A tyrosine sits on a β-strand of the target, a DUF2283 domain-containing protein from Paenibacillus, offering a binder both a broad ring and a hydroxyl group. Around it lie a second tyrosine, a methionine, a leucine and a glutamate. This is the surface our 116-residue nanobody faces. All structures and outcomes here are computed predictions, with no binding measurements behind them.

Target sequence: MIKYTYDRRILSIQETAAGRDVEFQIEFHEDNGLEAGLLDIQRQFDNNEVITDVMFYSYPHRKHLVVVRQDFYIDFVLALMKQRLLLSVQWE

Starting nanobody: QVQLQESGGGLVQAGGSLRLSCVASGRSSSLNHAVWFRQAPGKERKFVAAIARVTTIYAESVKGRFTISRDNAKNTVHLQMNSLKPEDTAVYYCHSLDFRENAEYWGKGTQVTVSS

This is the structural model for those sequences.
């Protein structure tokens, strides 16, 4: 089981189970350039030669929805950490 | 191939309520992601609310007053609008983006008019 931490003053992350997917609601509380990291993650997943299983939607006021198939859950969490959007990732 | 049809608009007094519906028809579209936008006369189209399979997202101006929901059995998305204000007056559009077919769908819109 993966657990992660992040600075709640800078961003919010909420997960919702939706069948075989996890829906990540991510909101950045400041215009501090951290949204660029999420765009970089999107570009990494968009280079997939098969049907994309990680889908990105953006809304006004720095709100984002990322729909991630369970098979890519850990990949997405580690991508968030690699972009320094998370403070820690650990097994429990 | 996918068609979106909005309904439920009309004239209502401030403080009142309306319920909008967006029905998808055609191919096996399921409205896995749907968005309500609105456009007041002479203004740009603005985001109102979105729903994925479960997660909902709202514009700050409607949070707490509007509720977006899904009826998968009828392939329908609803927008319950409570505590309506004159500034909510607009044409409301349903929108869906299908990444698998690289297709974007818009409804024709439904007029909501809130009188003071």
């Amino acid at each position: 089981m993966i657990k992660y931490t992040y600075d709640r003053r800078i961003l919010s992350i909420q997960e919702t189970a939706a069948g075989r997917d996890v829906e990540f609601q991510i909101e950045f509380h400041e215009d501090n350039g951290l949204e660029a990291g999420l765009l970089d993650i999107q570009r990494q997943f968009d280079n997939n030669e098969v049907i994309t299983d990680v889908m990105f939607y953006s809304y006004p006021h720095r709100k984002h929805l990322v729909v991630v198939r369970q098979d890519f859950y850990i990949d997405f969490v580690l991508a968030l950490m690699k972009q320094r959007l998370l403070l820690s990732v650990q097994w429990e | 191939q996918v068609q979106l049809q909005e309904s439920g608009g009309g004239l209502v007094q401030a403080g009142g309520s309306l319920r909008l519906s967006c029905v998808a028809s055609g191919r096996s579209s399921s409205l896995n992601h749907a968005v309500w936008f609105r456009q007041a006369p002479g203004k740009e189209r603005k985001f109102v609310a979105a729903i994925a399979r479960v997660t909902t997202i709202y514009a700050e101006s409607v949070k707490g007053r509007f509720t977006i929901s899904r009826d998968n059995a009828k392939n329908t998305v609803h927008l319950q609008m409570n505590s309506l204000k004159p500034e909510d007056t607009a044409v409301y559009y349903c929108h869906s983006l299908d990444f698998r077919e690289n297709a974007e769908y818009w409804g024709k819109g439904t007029q909501v008019t809130v009188s003071s």

Residues are numbered sequentially along each chain, not by an antibody scheme. In the starting model, that first tyrosine, target Tyr59, is surrounded by binder His33, Phe47, Ala50 and Ile57. The backbone of the nanobody's CDR2 loop hydrogen-bonds to target Glu23, while Phe99 in its CDR3 loop rests on target Met55 and Tyr57. Each mutant is built on and compared with the baseline, the best design so far.

## Mutant 1: A52K and L97I

With A52K in CDR2 and L97I in CDR3, the modelled interface deteriorates sharply. Originally, binder Ala52 only grazes target Glu23 and Leu65, and binder Leu97 brushes target Tyr57. The mutant cannot be placed reliably, so its contacts are unknown. A long lysine may not fit where alanine sits, even with a glutamate nearby, but either mutation could be responsible.

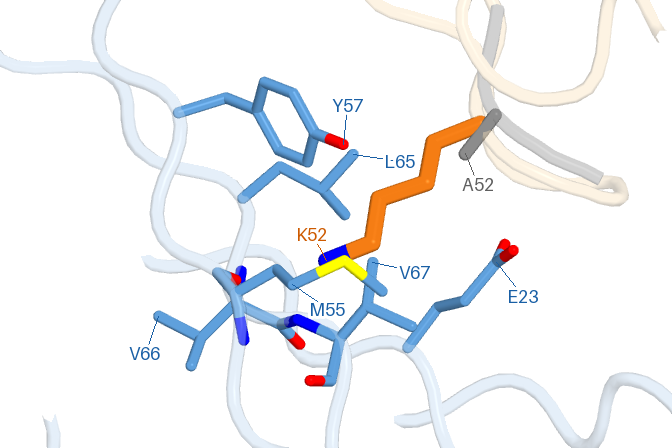
A52K laid onto the earlier pose near target Glu23, Tyr57 and Leu65, with the old side chain gray, the new one orange and target residues blue. Here and below, any dashes link polar atoms that lie close in one sampled model; only those that persist from model to model count as bonds in the text.

## Mutant 2: N32P and F99K

This mutant pairs N32P in CDR1 with F99K in CDR3, and the modelled interface improves. Binder position 32 has no lasting target contact before or after. Binder Lys99 lies against target Met55 and Tyr57, as the phenylalanine did, and adds a hydrogen bond to the backbone of target Phe56.

Lysine plausibly suits this spot because its hydrocarbon stem can pack while its amino tip donates a hydrogen bond. Proline may also help by stiffening CDR1. Both mutations enter the baseline.

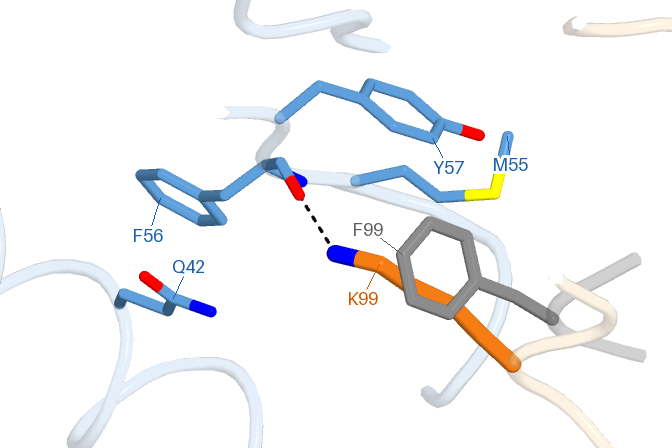
F99K beside target Met55, Phe56 and Tyr57.

## Mutant 3: R53M and T56F

The CDR2 pair R53M and T56F is computed to be strongly unfavorable. Binder Met53 keeps the backbone hydrogen bond to target Glu23 but loses arginine's packing against target Ala18. Binder position 56 only skims target Gln25, whether threonine or phenylalanine, so the ring appears to gain little. Binder His33 also stops packing against target Tyr59, suggesting that the disturbance spreads beyond CDR2.

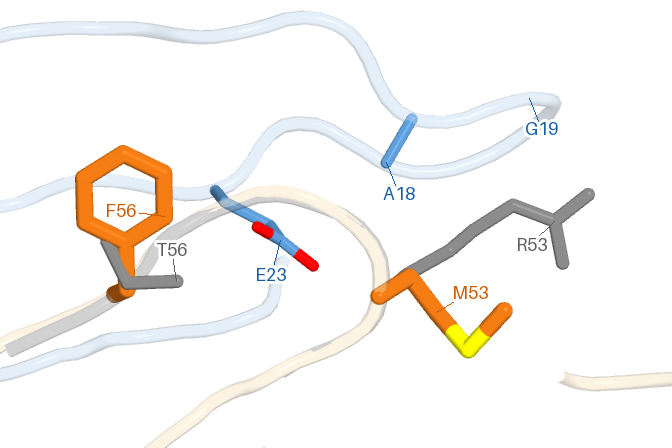
R53M and T56F with target Ala18, Gly19 and Glu23.

## Mutant 4: T55V and Y58W

When CDR2 takes T55V and Y58W, the modelled interface deteriorates. Binder Thr55 hydrogen-bonds to target Glu23 through both backbone and side chain, and touches target Leu65. Valine keeps the backbone bond and extends the packing to target Thr16 and Gln25, but has a methyl in place of the hydroxyl. That may be a poor neighbor for a carboxylate. Binder position 58 remains in glancing contact with target Lys63, though the tryptophan could still carry a cost.

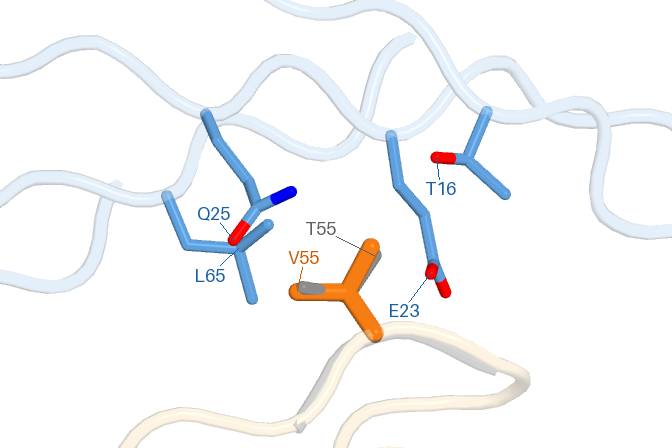
T55V among target Thr16, Glu23, Gln25 and Leu65.

## Mutant 5: V54I and T55Y

Enlarging adjacent CDR2 residues through V54I and T55Y is computed to be very unfavorable. In the baseline, binder Val54 nestles against target Thr16 and Ala18, and both it and Thr55 bond to target Glu23 through their backbones. No dependable pose emerges for the mutant. One reasonable inference is that a loop lying this close to the target has little room for extra bulk.

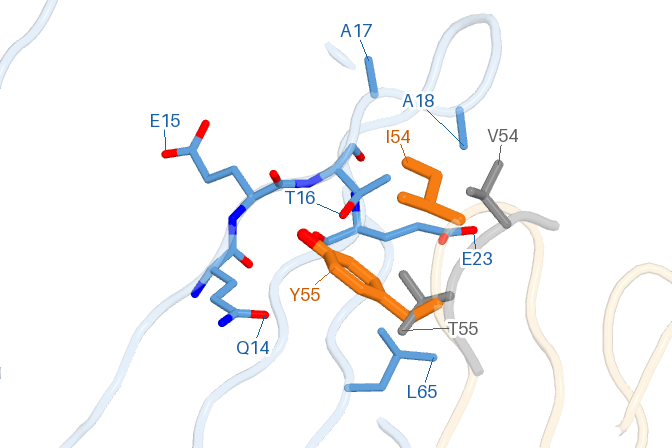
V54I and T55Y laid onto the earlier pose, with target Thr16, Ala18, Glu23 and Leu65.

## Mutant 6: H33I and I57Q

H33I in CDR1 comes with I57Q in CDR2, and the modelled interface deteriorates badly. Binder His33 packs against target Tyr57 and Tyr59 and hydrogen-bonds to the latter. Isoleucine leaves Tyr59, touching target Tyr57, Leu65 and Val67. Binder Gln57 still meets target Tyr59, but puts a polar amide where there was hydrocarbon.

Elsewhere, binder Pro32 gains contact with target Met55, and binder Val35 and His95 with target Tyr57, while binder Lys99 loses its bond to target Phe56. The interface seems to have shifted, and the new contacts do not compensate.

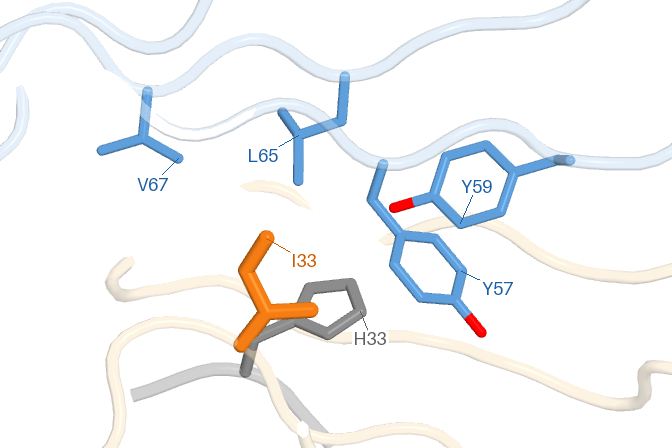
H33I with target Tyr57, Tyr59, Leu65 and Val67.

## Mutant 7: H33Q and T55S

Together, H33Q and T55S leave the modelled interface essentially unchanged. Binder Gln33 stays against target Tyr57 but gives up both the packing and the hydrogen bond with target Tyr59. Binder Ser55 preserves threonine's hydrogen bonds to target Glu23 and trades contact with target Leu65 for Gln25. Either histidine's hold on Tyr59 is dispensable, or the smaller serine offsets its loss. Neither mutation is carried forward.

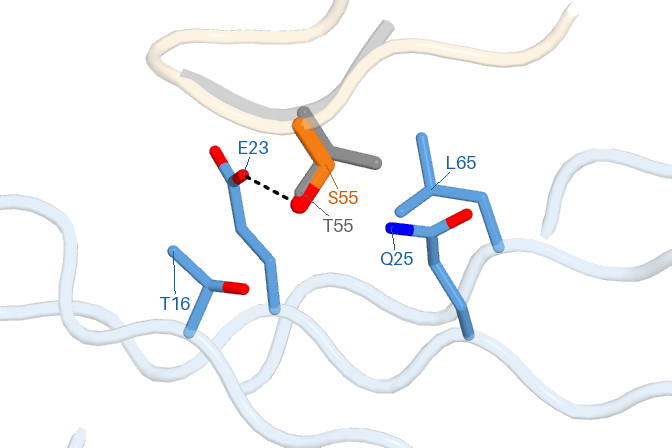
T55S near target Thr16, Glu23, Gln25 and Leu65.

## Mutant 8: R53I and R100F

Making two arginines hydrophobic, with R53I in CDR2 and R100F in CDR3, is computed to be unfavorable. Binder Ile53 retains the contacts with target Ala18 and Glu23 and adds target Asp21. Binder Phe100 keeps arginine's contact with target Thr52 and adds target Asp53. Both new neighbors are acidic, so the mutant may be giving up helpful positive charge while placing greasy groups beside carboxylates that prefer water.

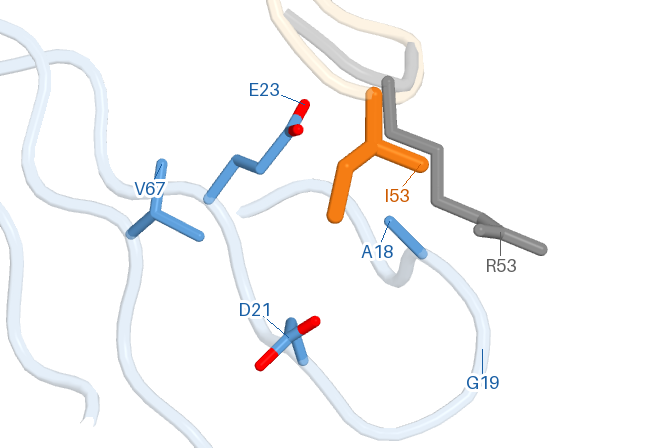
R53I beside target Ala18, Asp21 and Glu23.

## Mutant 9: I57L and R100K

The mutations are I57L and R100K, and the modelled interface deteriorates. Binder Leu57 reaches target Gln25 and Leu65 as well as isoleucine's partner, Tyr59. Binder Lys100 leaves target Thr52 to pack against Met55 and form a salt bridge with Asp53. These look like gains, so the contacts do not explain the result.

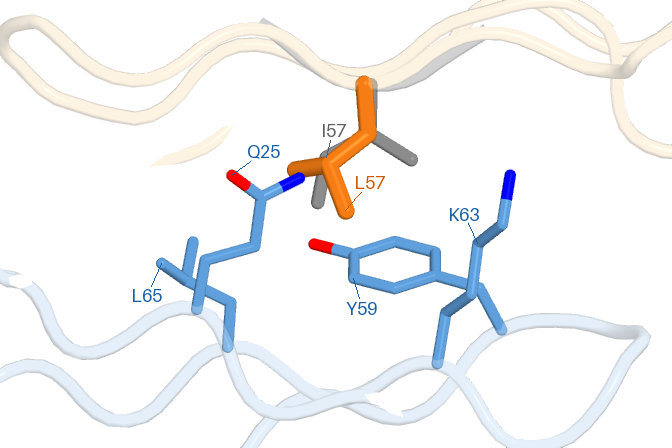
I57L among target Gln25, Tyr59, Lys63 and Leu65.

## Mutant 10: I57V and R100I

At the same positions, the combination of I57V and R100I is computed to be unfavorable. Binder Val57 still leans on target Tyr59, with a shorter side chain. Binder Ile100 keeps target Thr52 and picks up Met55. A looser fit against the tyrosine or the loss of arginine's charge could account for the result, but the two cannot be separated.

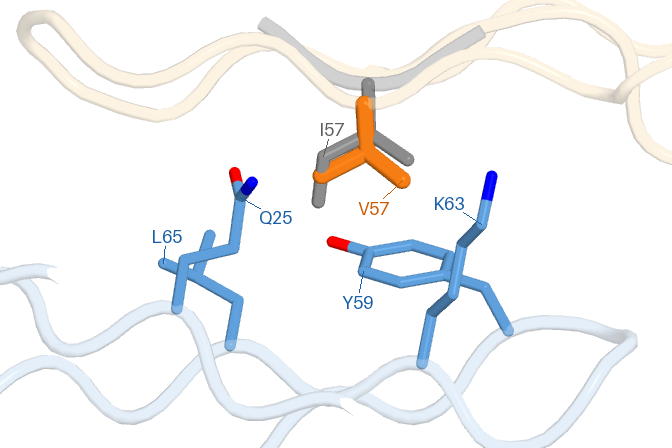
I57V with target Gln25, Tyr59, Lys63 and Leu65.

## Mutant 11: A52Q and R100S

Under A52Q and R100S, the modelled interface deteriorates steeply. Where binder Ala52 hardly meets the target, glutamine presses against its Glu23, Leu65 and Val67. Binder Ser100 retains only a trace of arginine's contact with target Thr52. Both long side chains tried at position 52 have now accompanied large setbacks, which suggests a tight space, although each came with another mutation.

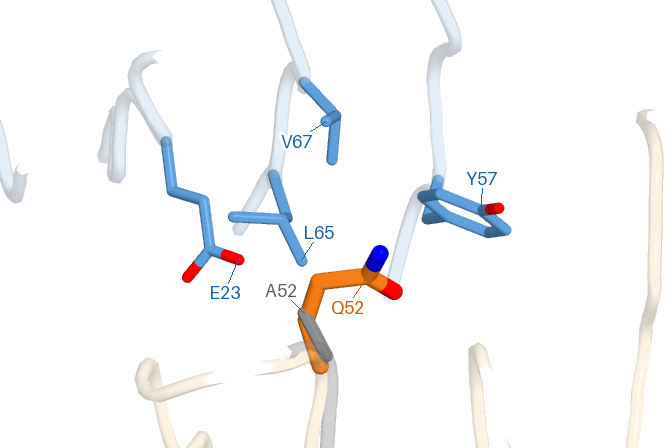
A52Q beside target Glu23, Tyr57, Leu65 and Val67.

## Mutant 12: K99R and R100N

Changing CDR3 with K99R and R100N is computed to be unfavorable. Binder Arg99 stays on target Met55 but loses lysine's packing against Tyr57 and its hydrogen bond to the Phe56 backbone. Binder Asn100, shorter than the arginine it replaces, scarcely reaches target Thr52. Since position 99 remains positive, lysine's shape and reach probably matter beyond its charge.

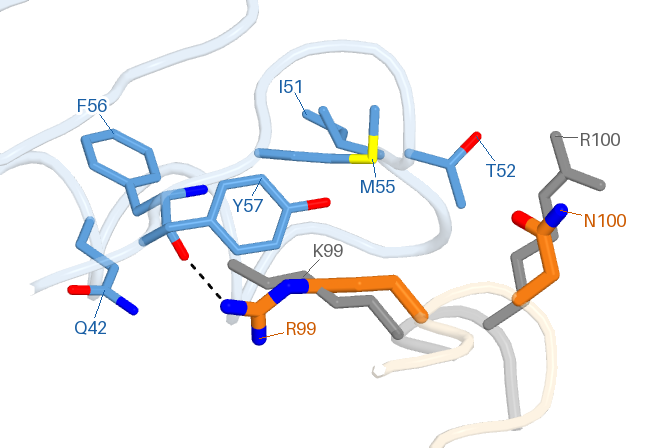
K99R and R100N with target Thr52, Met55, Phe56 and Tyr57.

## Mutant 13: T55A and L97E

With T55A in CDR2 and L97E in CDR3, the modelled interface improves. Binder Ala55 loses the side-chain hydrogen bond to target Glu23, keeps the backbone bond and packing there, and touches target Gln25 instead of Leu65. Binder Ile57 now takes up contact with that leucine. Binder Glu97 just brushes target Tyr57, where Leu97 had no consistent contact in the baseline.

The hydroxyl at position 55 thus appears optional, and a smaller residue may let CDR2 settle more comfortably, though Glu97 could share the credit. The gain comes despite binder Glu60 approaching the similarly charged target Glu27. Both mutations join the baseline.

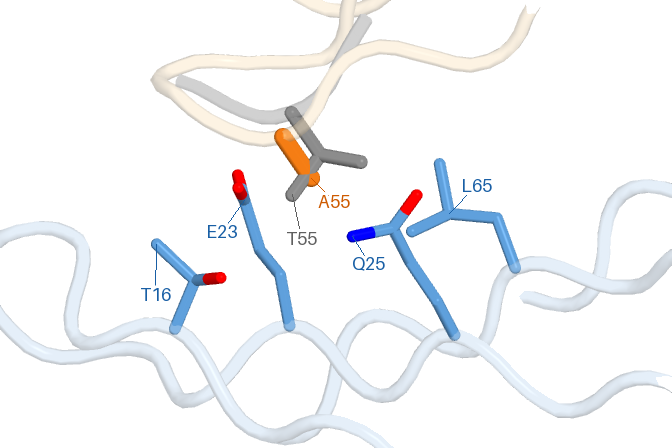
T55A among target Thr16, Glu23, Gln25 and Leu65.

## Mutant 14: S29A and I57L

Adding S29A in CDR1 and I57L in CDR2 is computed to be unfavorable. Binder position 29 has no stable target contact in either form. Binder Leu57 keeps isoleucine's partners, target Tyr59 and Leu65, and adds Gln25. Leucine has now fared worse alongside two different mutations, hinting that isoleucine's branching close to the backbone fits this site better.

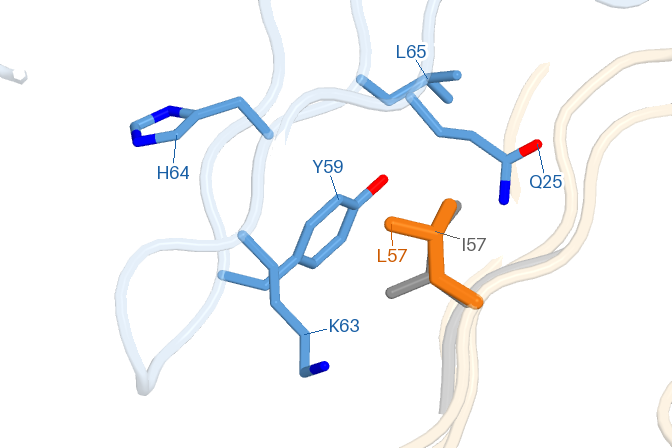
I57L near target Gln25, Tyr59 and Leu65.

## Mutant 15: S28D and N102G

After S28D in CDR1 and N102G in CDR3, the modelled interface holds about level. Neither position engages the target steadily, before or after, which fits the neutral result. Binder Ala52 gains packing against target Glu23 without evident benefit, and the baseline stays as it is.

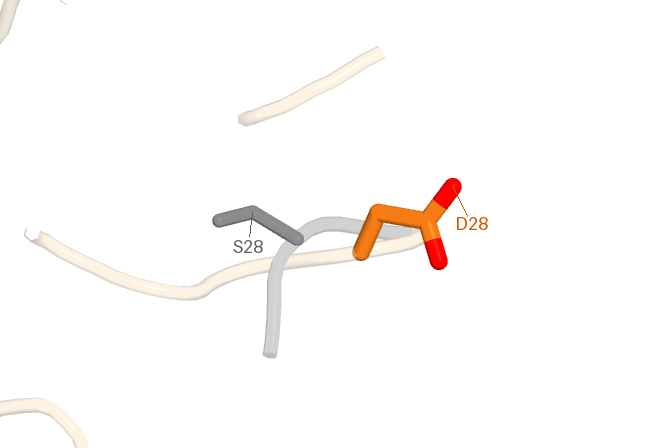
S28D, with no target residue close enough to be drawn.

## Mutant 16: H33M and A50L

H33M in CDR1 joins A50L in CDR2, and the modelled interface deteriorates severely. Binder Met33 keeps target Tyr57 but loses histidine's packing and hydrogen bond with Tyr59. Binder Leu50 touches target Tyr59, as alanine did, and extends to Leu65. Binder Val35 and Ala52 gain contacts, yet binder Ile57 comes off Tyr59.

Because mutant 7 tolerates the same losses at position 33, suspicion falls on the bulkier Leu50, which may crowd the cluster around the tyrosine.

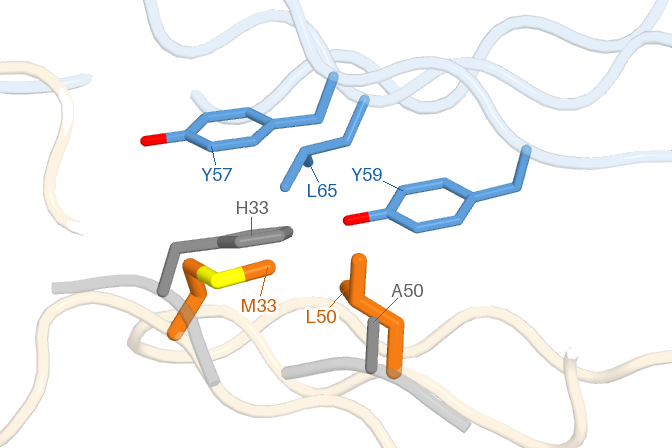
H33M and A50L with target Tyr57, Tyr59 and Leu65.

## Mutant 17: A55Y and R100N

The pairing of A55Y and R100N is computed to be highly unfavorable, and the nanobody adopts a different pose. Binder position 55 leaves target Glu23 and Gln25 for Asp75, Leu78 and Ala79. Binder position 100 leaves target Met55 to touch Gln70 and hydrogen-bond to the Gly19 backbone. Neither mutant with tyrosine at position 55 gives a clear version of the original pose, suggesting that the ring does not fit there.

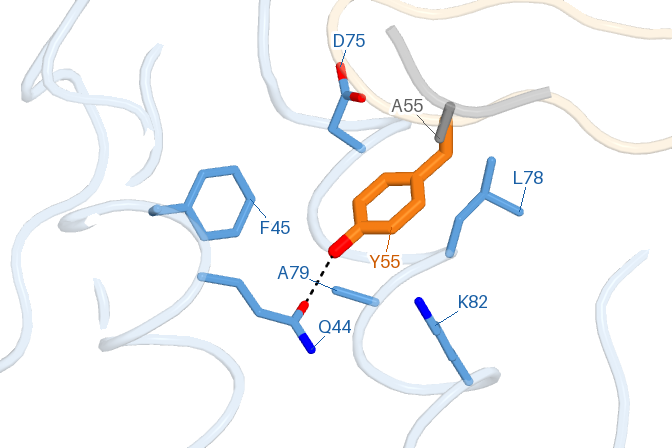
A55Y with the old binder laid onto the new pose, near target Asp75, Leu78 and Ala79.

## What this target wants from a binder

The best design overall is mutant 13, which carries N32P, T55A, L97E and F99K. Its modelled interface improves greatly on the start and is predicted with confidence.

Final sequence: QVQLQESGGGLVQAGGSLRLSCVASGRSSSLPHAVWFRQAPGKERKFVAAIARVATIYAESVKGRFTISRDNAKNTVHLQMNSLKPEDTAVYYCHSEDKRENAEYWGKGTQVTVSS

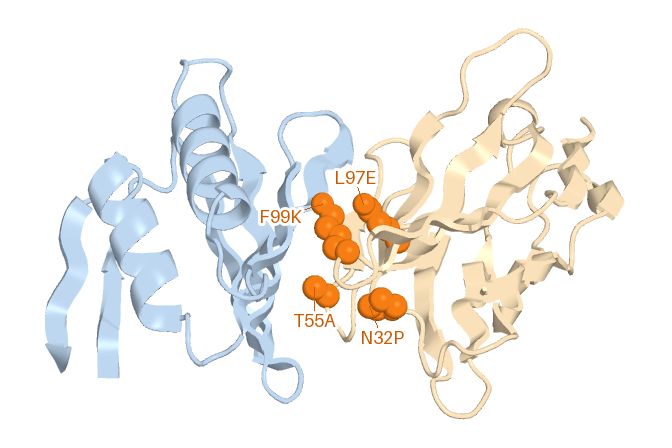
The whole final complex, with the target pale blue, the binder pale orange and the side chains that differ from the start as orange spheres.

The predictions favor a compact CDR2 whose backbone, at binder positions 53 to 55, hydrogen-bonds to target Glu23. Binder Arg53 and Val54 cover target Ala18, and small residues seem to suit positions 52 and 55. Alanine occupies both in the best design, with serine or threonine also workable at 55.

Around target Tyr59, the favored arrangement is binder His33, Phe47, a small Ala50 and Ile57. Every mutant that replaces this isoleucine fares worse, while glutamine at 33 is tolerated in one pairing. In CDR3, the models prefer Lys99, which packs along target Met55 and Tyr57 and bonds to the Phe56 backbone. They also favor keeping binder Arg100. Binder Pro32 and Glu97 make little direct contact, and their contributions remain uncertain.

The predictions argue against long side chains at binder position 52, extra bulk at 50 and 55, and hydrophobic replacements for Arg53 and Arg100. Since all the mutations come in pairs, these preferences are inferences. Added contacts often accompany a poorer modelled interface, so a close fit around target Glu23 and the two tyrosines appears to matter more than touching additional residues.